Side-chain changes in a nanobody against NADH dehydrogenase subunit E

The target is NADH dehydrogenase subunit E from Halanaerobium.

Target sequence, possibly a single domain: MDEIIICVGSSCHLKGAEKVIEIFKEEKAKNNLDNIKISGSFCQGNCTEGVNIEINGQKIEAVNEENAGKIFKKHLLSDQNE

Starting nanobody, numbered sequentially along the chain: QLQLVETGGGLVKPGGSLRLSCVVSGFTISGYTMAWVRQAPGKELEWVSPIYVRLDFPYYEDSVKGRFTISTDNAKNTLYLQMSSLKPEDTAVYYCAREKGFLGSRIADHWGQGTQVTVSS

A model of the two together, with the target as the first chain:
Amino acid sequence: MDEIIICVGSSCHLKGAEKVIEIFKEEKAKNNLDNIKISGSFCQGNCTEGVNIEINGQKIEAVNEENAGKIFKKHLLSDQNE
Amino acid sequence: QLQLVETGGGLVKPGGSLRLSCVVSGFTISGYTMAWVRQAPGKELEWVSPIYVRLDFPYYEDSVKGRFTISTDNAKNTLYLQMSSLKPEDTAVYYCAREKGFLGSRIADHWGQGTQVTVSS
């Protein structure tokens, strides 16, 4: 089971967390990835360069609407047909 | 005119389960972030589990993650909290709330009356 955790809160809102969530949900649905759990966590104030996320425990910083799709594909579709 | 009505609280032994319900009238929950918020005696309010209903995007406090599940029935305009593996520290009044503002803001503009959950031997 793959898990994506997306930072939420005032700092992450200003950095586009809701758009990142939309992109990840769209990619999950488009690729039929029912084994991916997407949820949120409260921001700890470290989202200075973009949205902070975790994918399977790996922290990824500076996520935004411009790179979210690439990050999803890189980390979650490398084991799937492209 | 807006009403949030919680039910399902009660006394339960440690390790037990309860399902809380919040029936909403006066607005449609699918347009909002809804939340379960609790307050234990002498403690501050704790946002237990908000859900961004439009995107079906829940999140949980660490202390309840894996034990509590928030869900909605949009056709019935109803919010649920399934609680399992209950512990004495889960004893609190549980409120249904509508968040105002952005996801994770912890600002609510409407509240229910609350339902008491007591976890005790």
């Amino acid at each position: 089971m793959d898990e994506i955790i997306i930072c939420v809160g005032s700092s992450c809102h200003l950095k586009g967390a809701e758009k990142v969530i939309e992109i990840f949900k769209e990619e999950k649905a488009k690729n039929n990835l029912d084994n991916i759990k997407i949820s949120g966590s409260f921001c700890q104030g470290n989202c200075t360069e973009g949205v902070n996320i975790e994918i399977n425990g790996q922290k990824i910083e500076a996520v935004n609407e411009e790179n979210a799709g690439k990050i999803f594909k890189k980390h979650l579709l490398s084991d799937q047909n492209e | 005119q807006l009403q949030l009505v919680e039910t399902g609280g009660g006394l339960v032994k440690p390790g037990g389960s309860l399902r809380l319900s919040c029936v909403v009238s006066g607005f449609t929950i699918s347009g909002y972030t809804m939340a379960w918020v609790r307050q234990a005696p002498g403690k501050e309010l704790e946002w237990v589990s908000p859900i961004y209903v439009r995107l079906d995007f829940p999140y949980y406090e660490d202390s309840v993650k894996g034990r509590f599940t928030i869900s909605t029935d949009n056709a019935k305009n109803t919010l649920y909290l399934q609680m399992s593996s209950l512990k004495p520290e889960d004893t609190a009044v549980y409120y249904c709330a509508r968040e105002k503002g952005f996801l994770g803001s912890r600002i609510a503009d409407h509240w229910g009356q609350g339902t008491q959950v007591t976890v005790s031997s």

Every structure and binding effect described here was computed, not measured.

1. The first mutant was Arg54Met/Gly104Trp. In the starting nanobody, Arg54 in CDR2 formed a salt bridge with target Glu22, and Gly104 in CDR3 grazed target Val8, Gly9 and Phe42. Predicted binding was weaker, so the start remained the running best. The mutant could not be placed reliably; either the lost charge pair or the bulky indole may have been responsible.

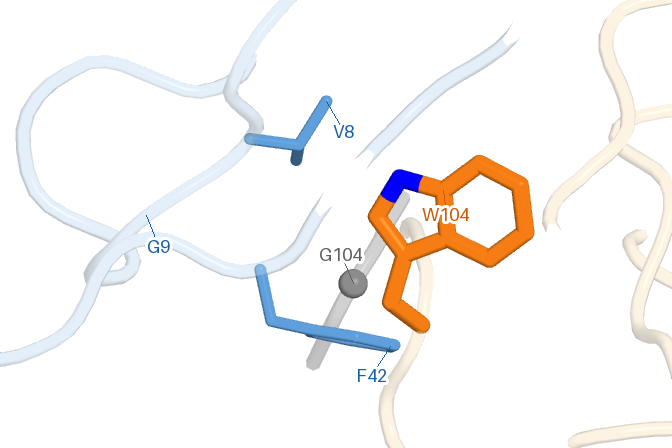
Gly104Trp beside target Val8, Gly9 and Phe42, with the old side chain gray, the new one orange and target residues blue. These views use one predicted model apiece and draw its polar contacts as dashes; the text counts only contacts that most of the models share.

2. Phe57Tyr/Pro58His changed two CDR2 neighbors. Phe57 lay against target Ile6, Val8, Ile21, Ile38, Ser39 and Gly40, while Pro58 shared a backbone hydrogen bond with that glycine. Predicted affinity fell sharply. No dependable pose emerged, but a hydroxyl would plausibly suit this mostly nonpolar patch badly, and histidine lacks proline's backbone restraint.

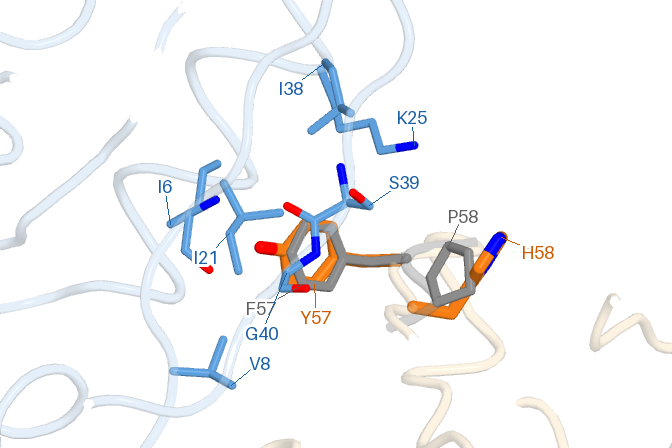
Phe57Tyr/Pro58His laid onto the earlier pose, with target Ile6, Val8, Ile21 and Gly40.

3. In Asp56Lys/Phe102Val, the original aspartate had a backbone hydrogen bond to target Lys25, and the phenylalanine rested on target Gly9, Ser10 and His13. This was a poorer predicted binder. Its placement was uncertain, so repulsion between the lysines and loss of aromatic surface are only possible explanations.

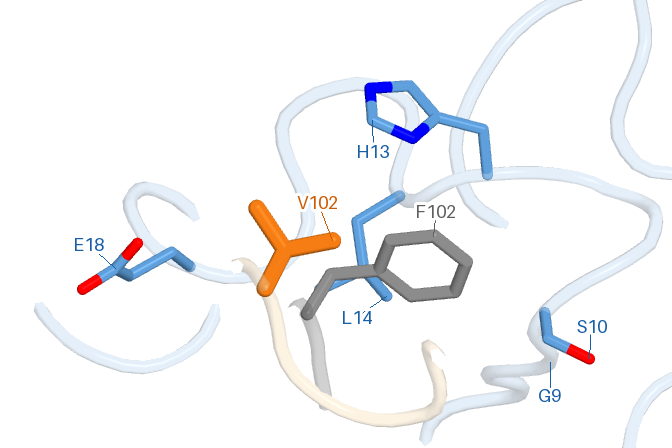
Phe102Val with target Gly9, Ser10, His13, Leu14 and Glu18.

4. Phe57Pro/Tyr59Val replaced two rings, the first on the patch around target Ile6 and Ile21, the second on target Val8, Gly40 and Phe42. The pair was predicted to be severely damaging, and no trustworthy complex resulted. Proline could have both emptied the patch and distorted the neighboring backbone, though its effect was not isolated.

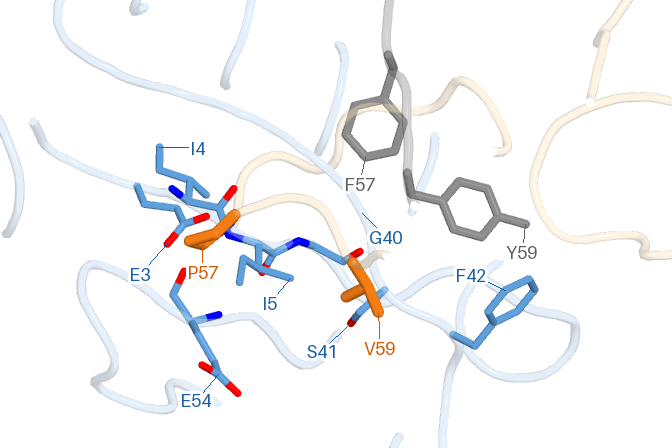
Phe57Pro/Tyr59Val laid onto the earlier pose, with target Ile6, Gly40, Ser41 and Phe42.

5. Phe102Tyr/Ser105Pro altered CDR3, where Phe102 touched target Gly9, Ser10 and His13, and Ser105 had no consistent partner. Predicted affinity fell. The binding geometry was unresolved, leaving no contacts to explain the drop, although proline may have restricted the loop unfavorably.

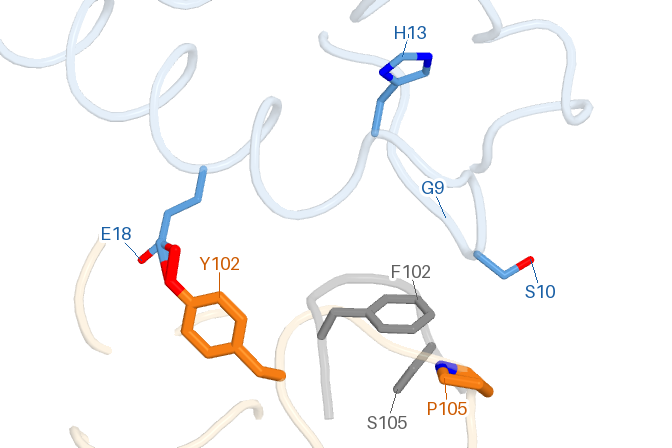
Phe102Tyr/Ser105Pro near target Gly9, Ser10, His13 and Glu18.

6. Next came Leu55Glu/Pro58Asn. The leucine leaned on Ile21 and Glu22 in a target helix, and the proline's backbone bonded to target Gly40. Predicted binding was much weaker, with no convincing pose. A carboxylate beside a nonpolar residue and another acid is a likely mismatch, and losing proline may have added to the cost.

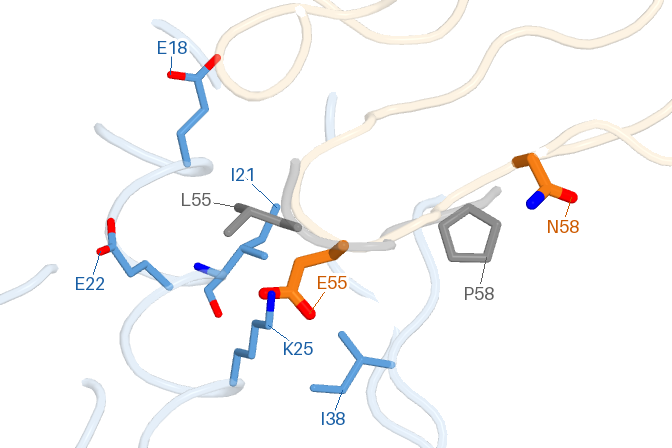
Leu55Glu/Pro58Asn with target Glu18, Ile21, Glu22, Lys25 and Ile38.

7. Gly104Val added a side chain where glycine had only brushed target Val8, Gly9 and Phe42. Predicted affinity rose, and this became the running best. Val104 packed against target Phe42, suggesting that a modest nonpolar group filled spare room. Elsewhere, binder Tyr52 gained a hydrogen bond and Arg54 a salt bridge, both to target Glu18, and binder Tyr59 reached target Ser41. Binder Phe102 left target Gly9, Ser10 and His13.

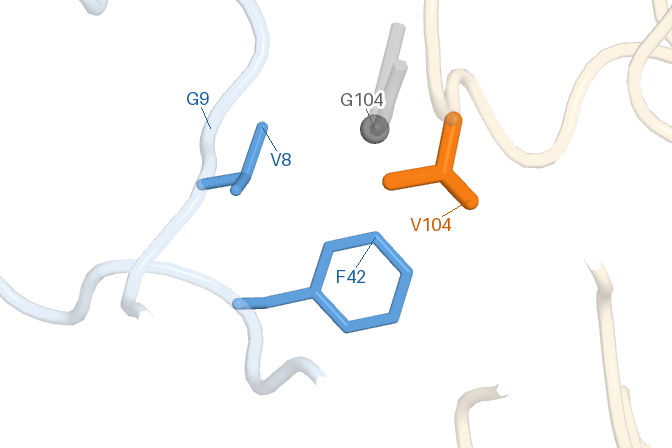
Gly104Val beside target Val8, Gly9 and Phe42.

8. Leu103Ile/Ile107Glu was made on that new background, where Leu103 contacted target Val8 and Leu14, and Ile107 had no lasting target contact. The result was a poorer predicted binder. Ile103 only skimmed target Leu14, and Glu107 found no partner. Reduced packing could explain this, as could an indirect effect of the new charge.

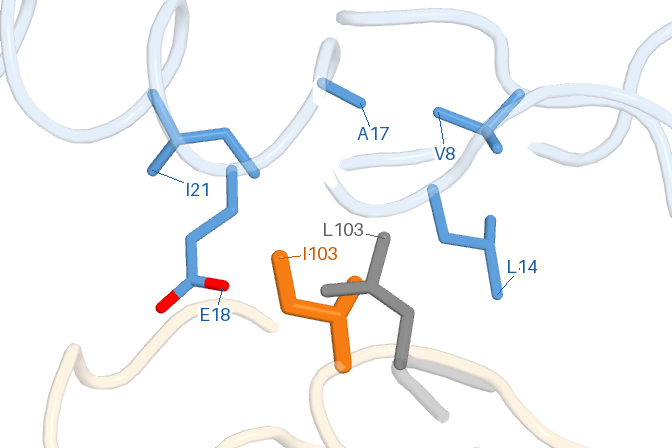
Leu103Ile among target Val8, Leu14, Ala17, Glu18 and Ile21.

9. Leu55Ile/Phe57Trp reshaped two hydrophobic side chains. Leu55 lay on target Ile21 and Glu22 with a backbone hydrogen bond to Lys25, while binder Phe57 covered target Ile6, Ile21 and Ile38 through Gly40. Predicted affinity fell steeply, and the nanobody had no well-defined position. Hydrophobicity alone seemed insufficient: earlier branching, a larger ring or both may have spoiled the fit.

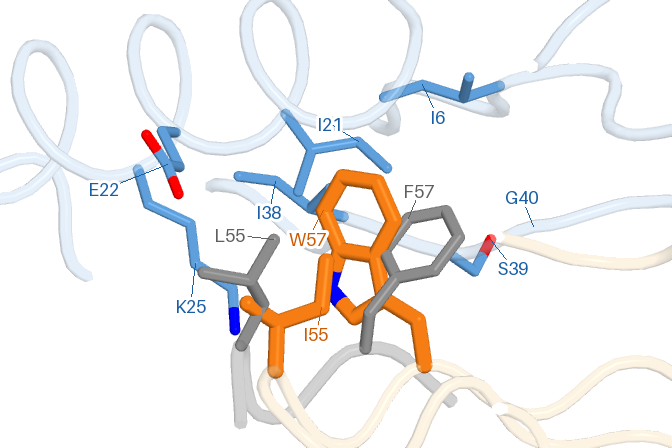
Leu55Ile/Phe57Trp with target Ile6, Ile21, Glu22, Lys25 and Ile38.

10. Tyr59Ile/Phe102Tyr replaced a tyrosine on target Gly40 and Ser41 and a phenylalanine that now sat on target Leu14 and Glu18. The pair was predicted to be advantageous and joined Val104 in the running best. Ile59 touched target Val8, Gly40, Ser41 and Phe42, while Tyr102 kept its packing and added a hydrogen bond to target Glu18. Binder Pro50 met target Phe42, and binder Tyr60 gained packing on target Ser39 and a backbone hydrogen bond with Gly40, although binder Lys65 lost its salt bridge to target Glu3. A smaller residue at 59 may have let the backbones pair more fully, but either change could have supplied the gain.

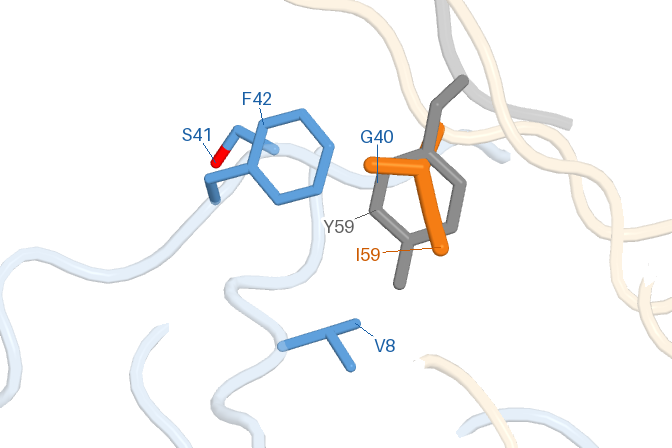
Tyr59Ile against target Val8, Gly40, Ser41 and Phe42.

11. Leu55Val/Ile59Leu changed the leucine on target Ile21, Glu22 and Lys25 and the isoleucine on target Val8 and Gly40 through Phe42. It was a far poorer predicted binder. Val55 hardly reached the helix and lacked the hydrogen bond to target Lys25. Leu59 kept all its partners except target Ser41, and binder Tyr60 came off target Ser39. The contacts point toward valine being too short, without proving it.

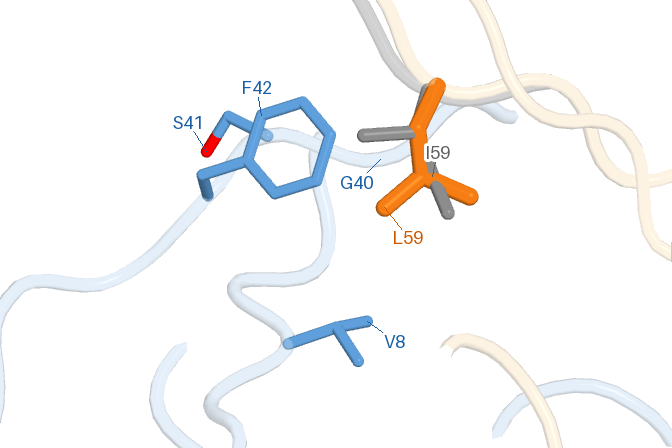
Ile59Leu against target Val8, Gly40, Ser41 and Phe42.

12. Pro58Gly/Ile59Tyr removed a proline that touched target Ser39 and bonded to Gly40, along with the isoleucine spanning target Val8 and Gly40 through Phe42. Predicted binding was weaker. Gly58 kept only the backbone bond, and Tyr59 missed target Val8. Binder Pro50 and Tyr60 lost the contacts gained in mutant 10, consistent with a looser fit along the target strand.

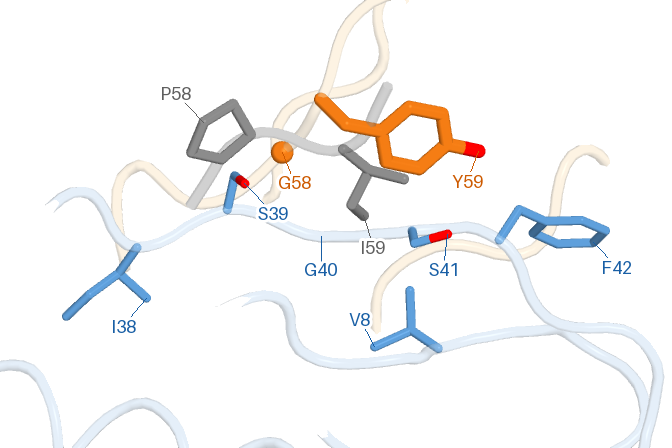
Pro58Gly/Ile59Tyr with target Val8 and Ile38 through Phe42.

13. Pro50Ile changed a single CDR2 residue resting on target Phe42. It was predicted to be damaging. Ile50 still touched that ring and binder Glu61 joined it, but binder Tyr60 lost target Ser39. Proline may matter more for local shape than for its own contact.

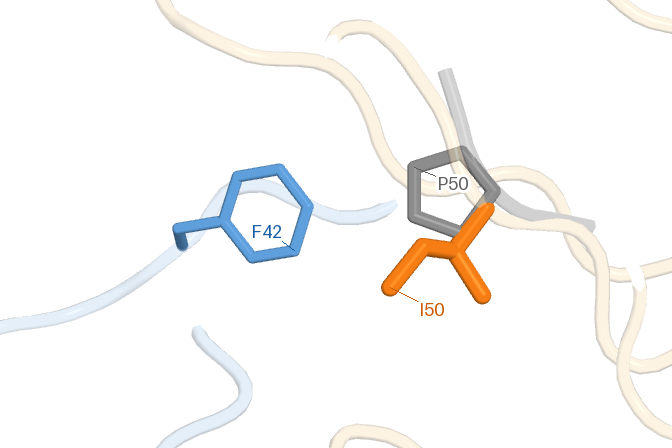
Pro50Ile beside target Phe42.

14. Phe57Tyr, this time alone, added a hydroxyl to the ring surrounded by target Ile6, Val8, Ile21 and Ile38 through Gly40. Predicted binding was far weaker, and no reliable arrangement was found. This one change was therefore enough for a large loss, probably because the site offered the hydroxyl too little room or no hydrogen-bond partner.

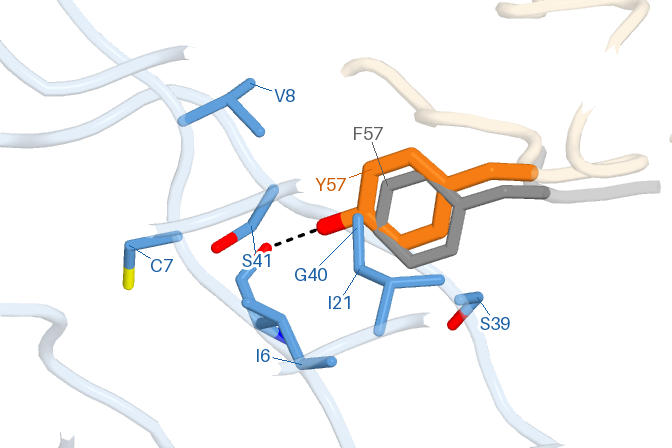
Phe57Tyr among target Ile6, Val8, Ile21, Ser39 and Gly40.

15. Ile59Val/Leu103Pro altered two residues touching target Val8, with Ile59 also covering target Gly40 through Phe42. Predicted binding was stronger, and both changes entered the running best. Val59 kept all four partners, Pro103 only grazed target Glu18, and binder Glu61 gained contact with target Phe42. The contacts do not clearly explain the gain; proline may have steadied CDR3, or valine may have fitted more neatly.

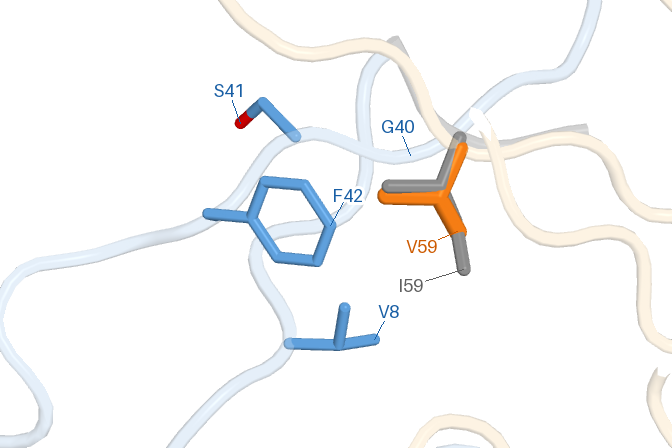
Ile59Val against target Val8, Gly40, Ser41 and Phe42.

16. Val104Gly removed a side chain that by now lay against target Val8. Predicted affinity fell. Glycine made only glancing contact with target Val8, Gly9 and Phe42, and binder Tyr60 lost target Ser39. This mirrored mutant 7 and supported the idea that valine filled a gap.

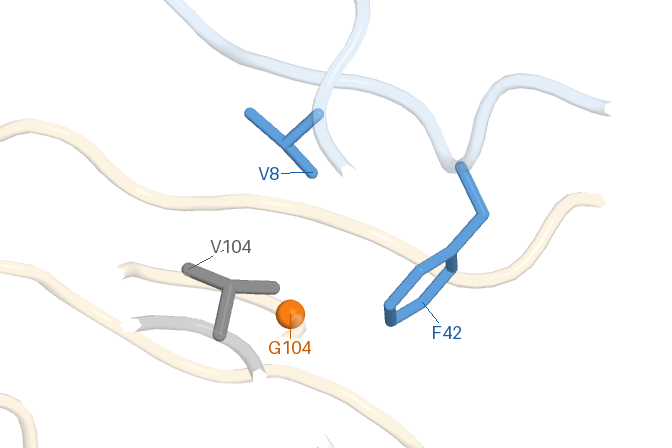
Val104Gly beside target Val8 and Phe42.

17. Pro50Thr put a small polar residue in place of the proline on target Phe42. The mutant was a poorer predicted binder. Thr50 kept that contact, and binder Trp47 and Val104 also reached the ring, yet binder Tyr60 again left target Ser39. As with isoleucine, extra contacts on the ring apparently could not replace proline's geometry.

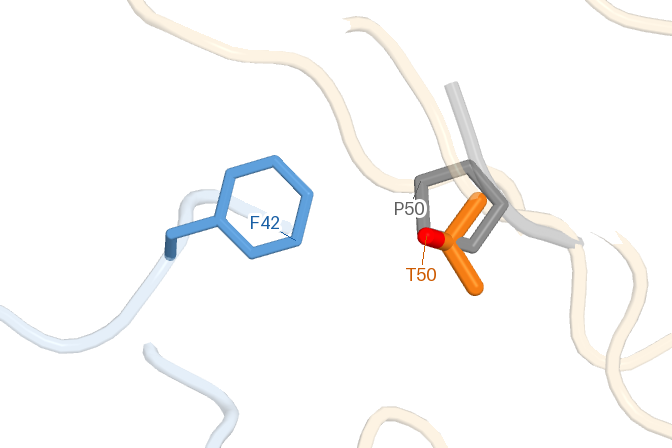
Pro50Thr beside target Phe42.

18. Pro58Leu/Val59Thr replaced the proline on target Ser39 and Gly40 and the valine on target Val8 and Gly40 through Phe42. The pair was predicted to be damaging. Leu58 kept the backbone bond but lost target Ser39, Thr59 lost target Val8, and binder Tyr60 lost both its packing and its backbone bond. New packing by binder Tyr102 on target Glu18, and by binder Pro103 on target Ala17 and Ile21, seemingly did not offset the weaker strand pairing.

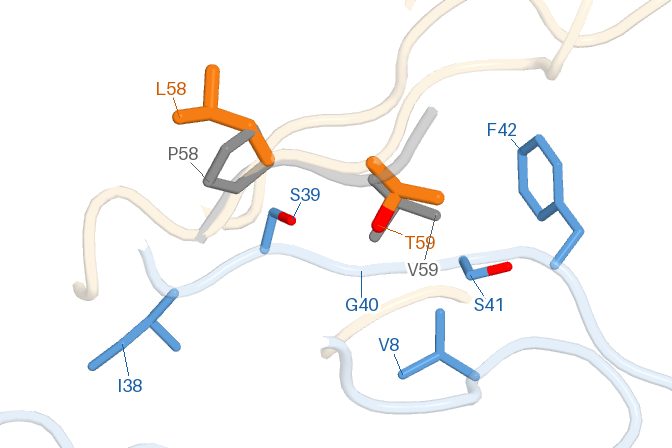
Pro58Leu/Val59Thr with target Val8 and Ile38 through Phe42.

The best design overall was mutant 15, which carried Tyr59Val/Phe102Tyr/Leu103Pro/Gly104Val relative to the start. It was a far better predicted binder than the starting nanobody, with moderate confidence in its modelled interface.

Final sequence: QLQLVETGGGLVKPGGSLRLSCVVSGFTISGYTMAWVRQAPGKELEWVSPIYVRLDFPVYEDSVKGRFTISTDNAKNTLYLQMSSLKPEDTAVYYCAREKGYPVSRIADHWGQGTQVTVSS

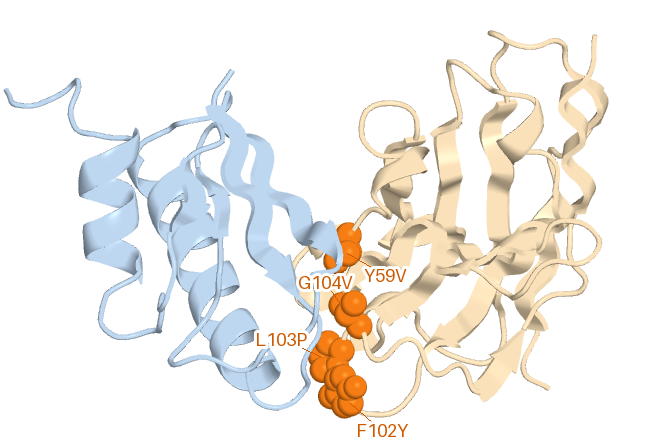
The whole final complex, with the target pale blue, the binder pale orange and side chains that differ from the start as orange spheres.

On this target, the predictions favor a binder whose CDR2 and adjoining framework run along the strand from target Ile38 to Phe42, with binder Pro58 and Tyr60 both hydrogen-bonded to the backbone of target Gly40. They favor phenylalanine at binder position 57 for the nonpolar patch, proline at 50 against target Phe42, and valine over glycine at 104. Single changes support each of those three choices.

Paired changes point less firmly to leucine at binder position 55 against the helix, proline at 58, and a compact, nonpolar valine or isoleucine at 59. Binder Arg54 complements target Glu18 and Glu22. Binder Tyr102 and Pro103 arrived in favorable pairs, but neither held a firm contact in the final model.

The predictions argue most directly against a hydroxyl on ring 57, isoleucine or threonine at 50, and leaving 104 without a side chain. Every mutant that altered Leu55 or Phe57 was a far poorer predicted binder, even when the replacement looked conservative.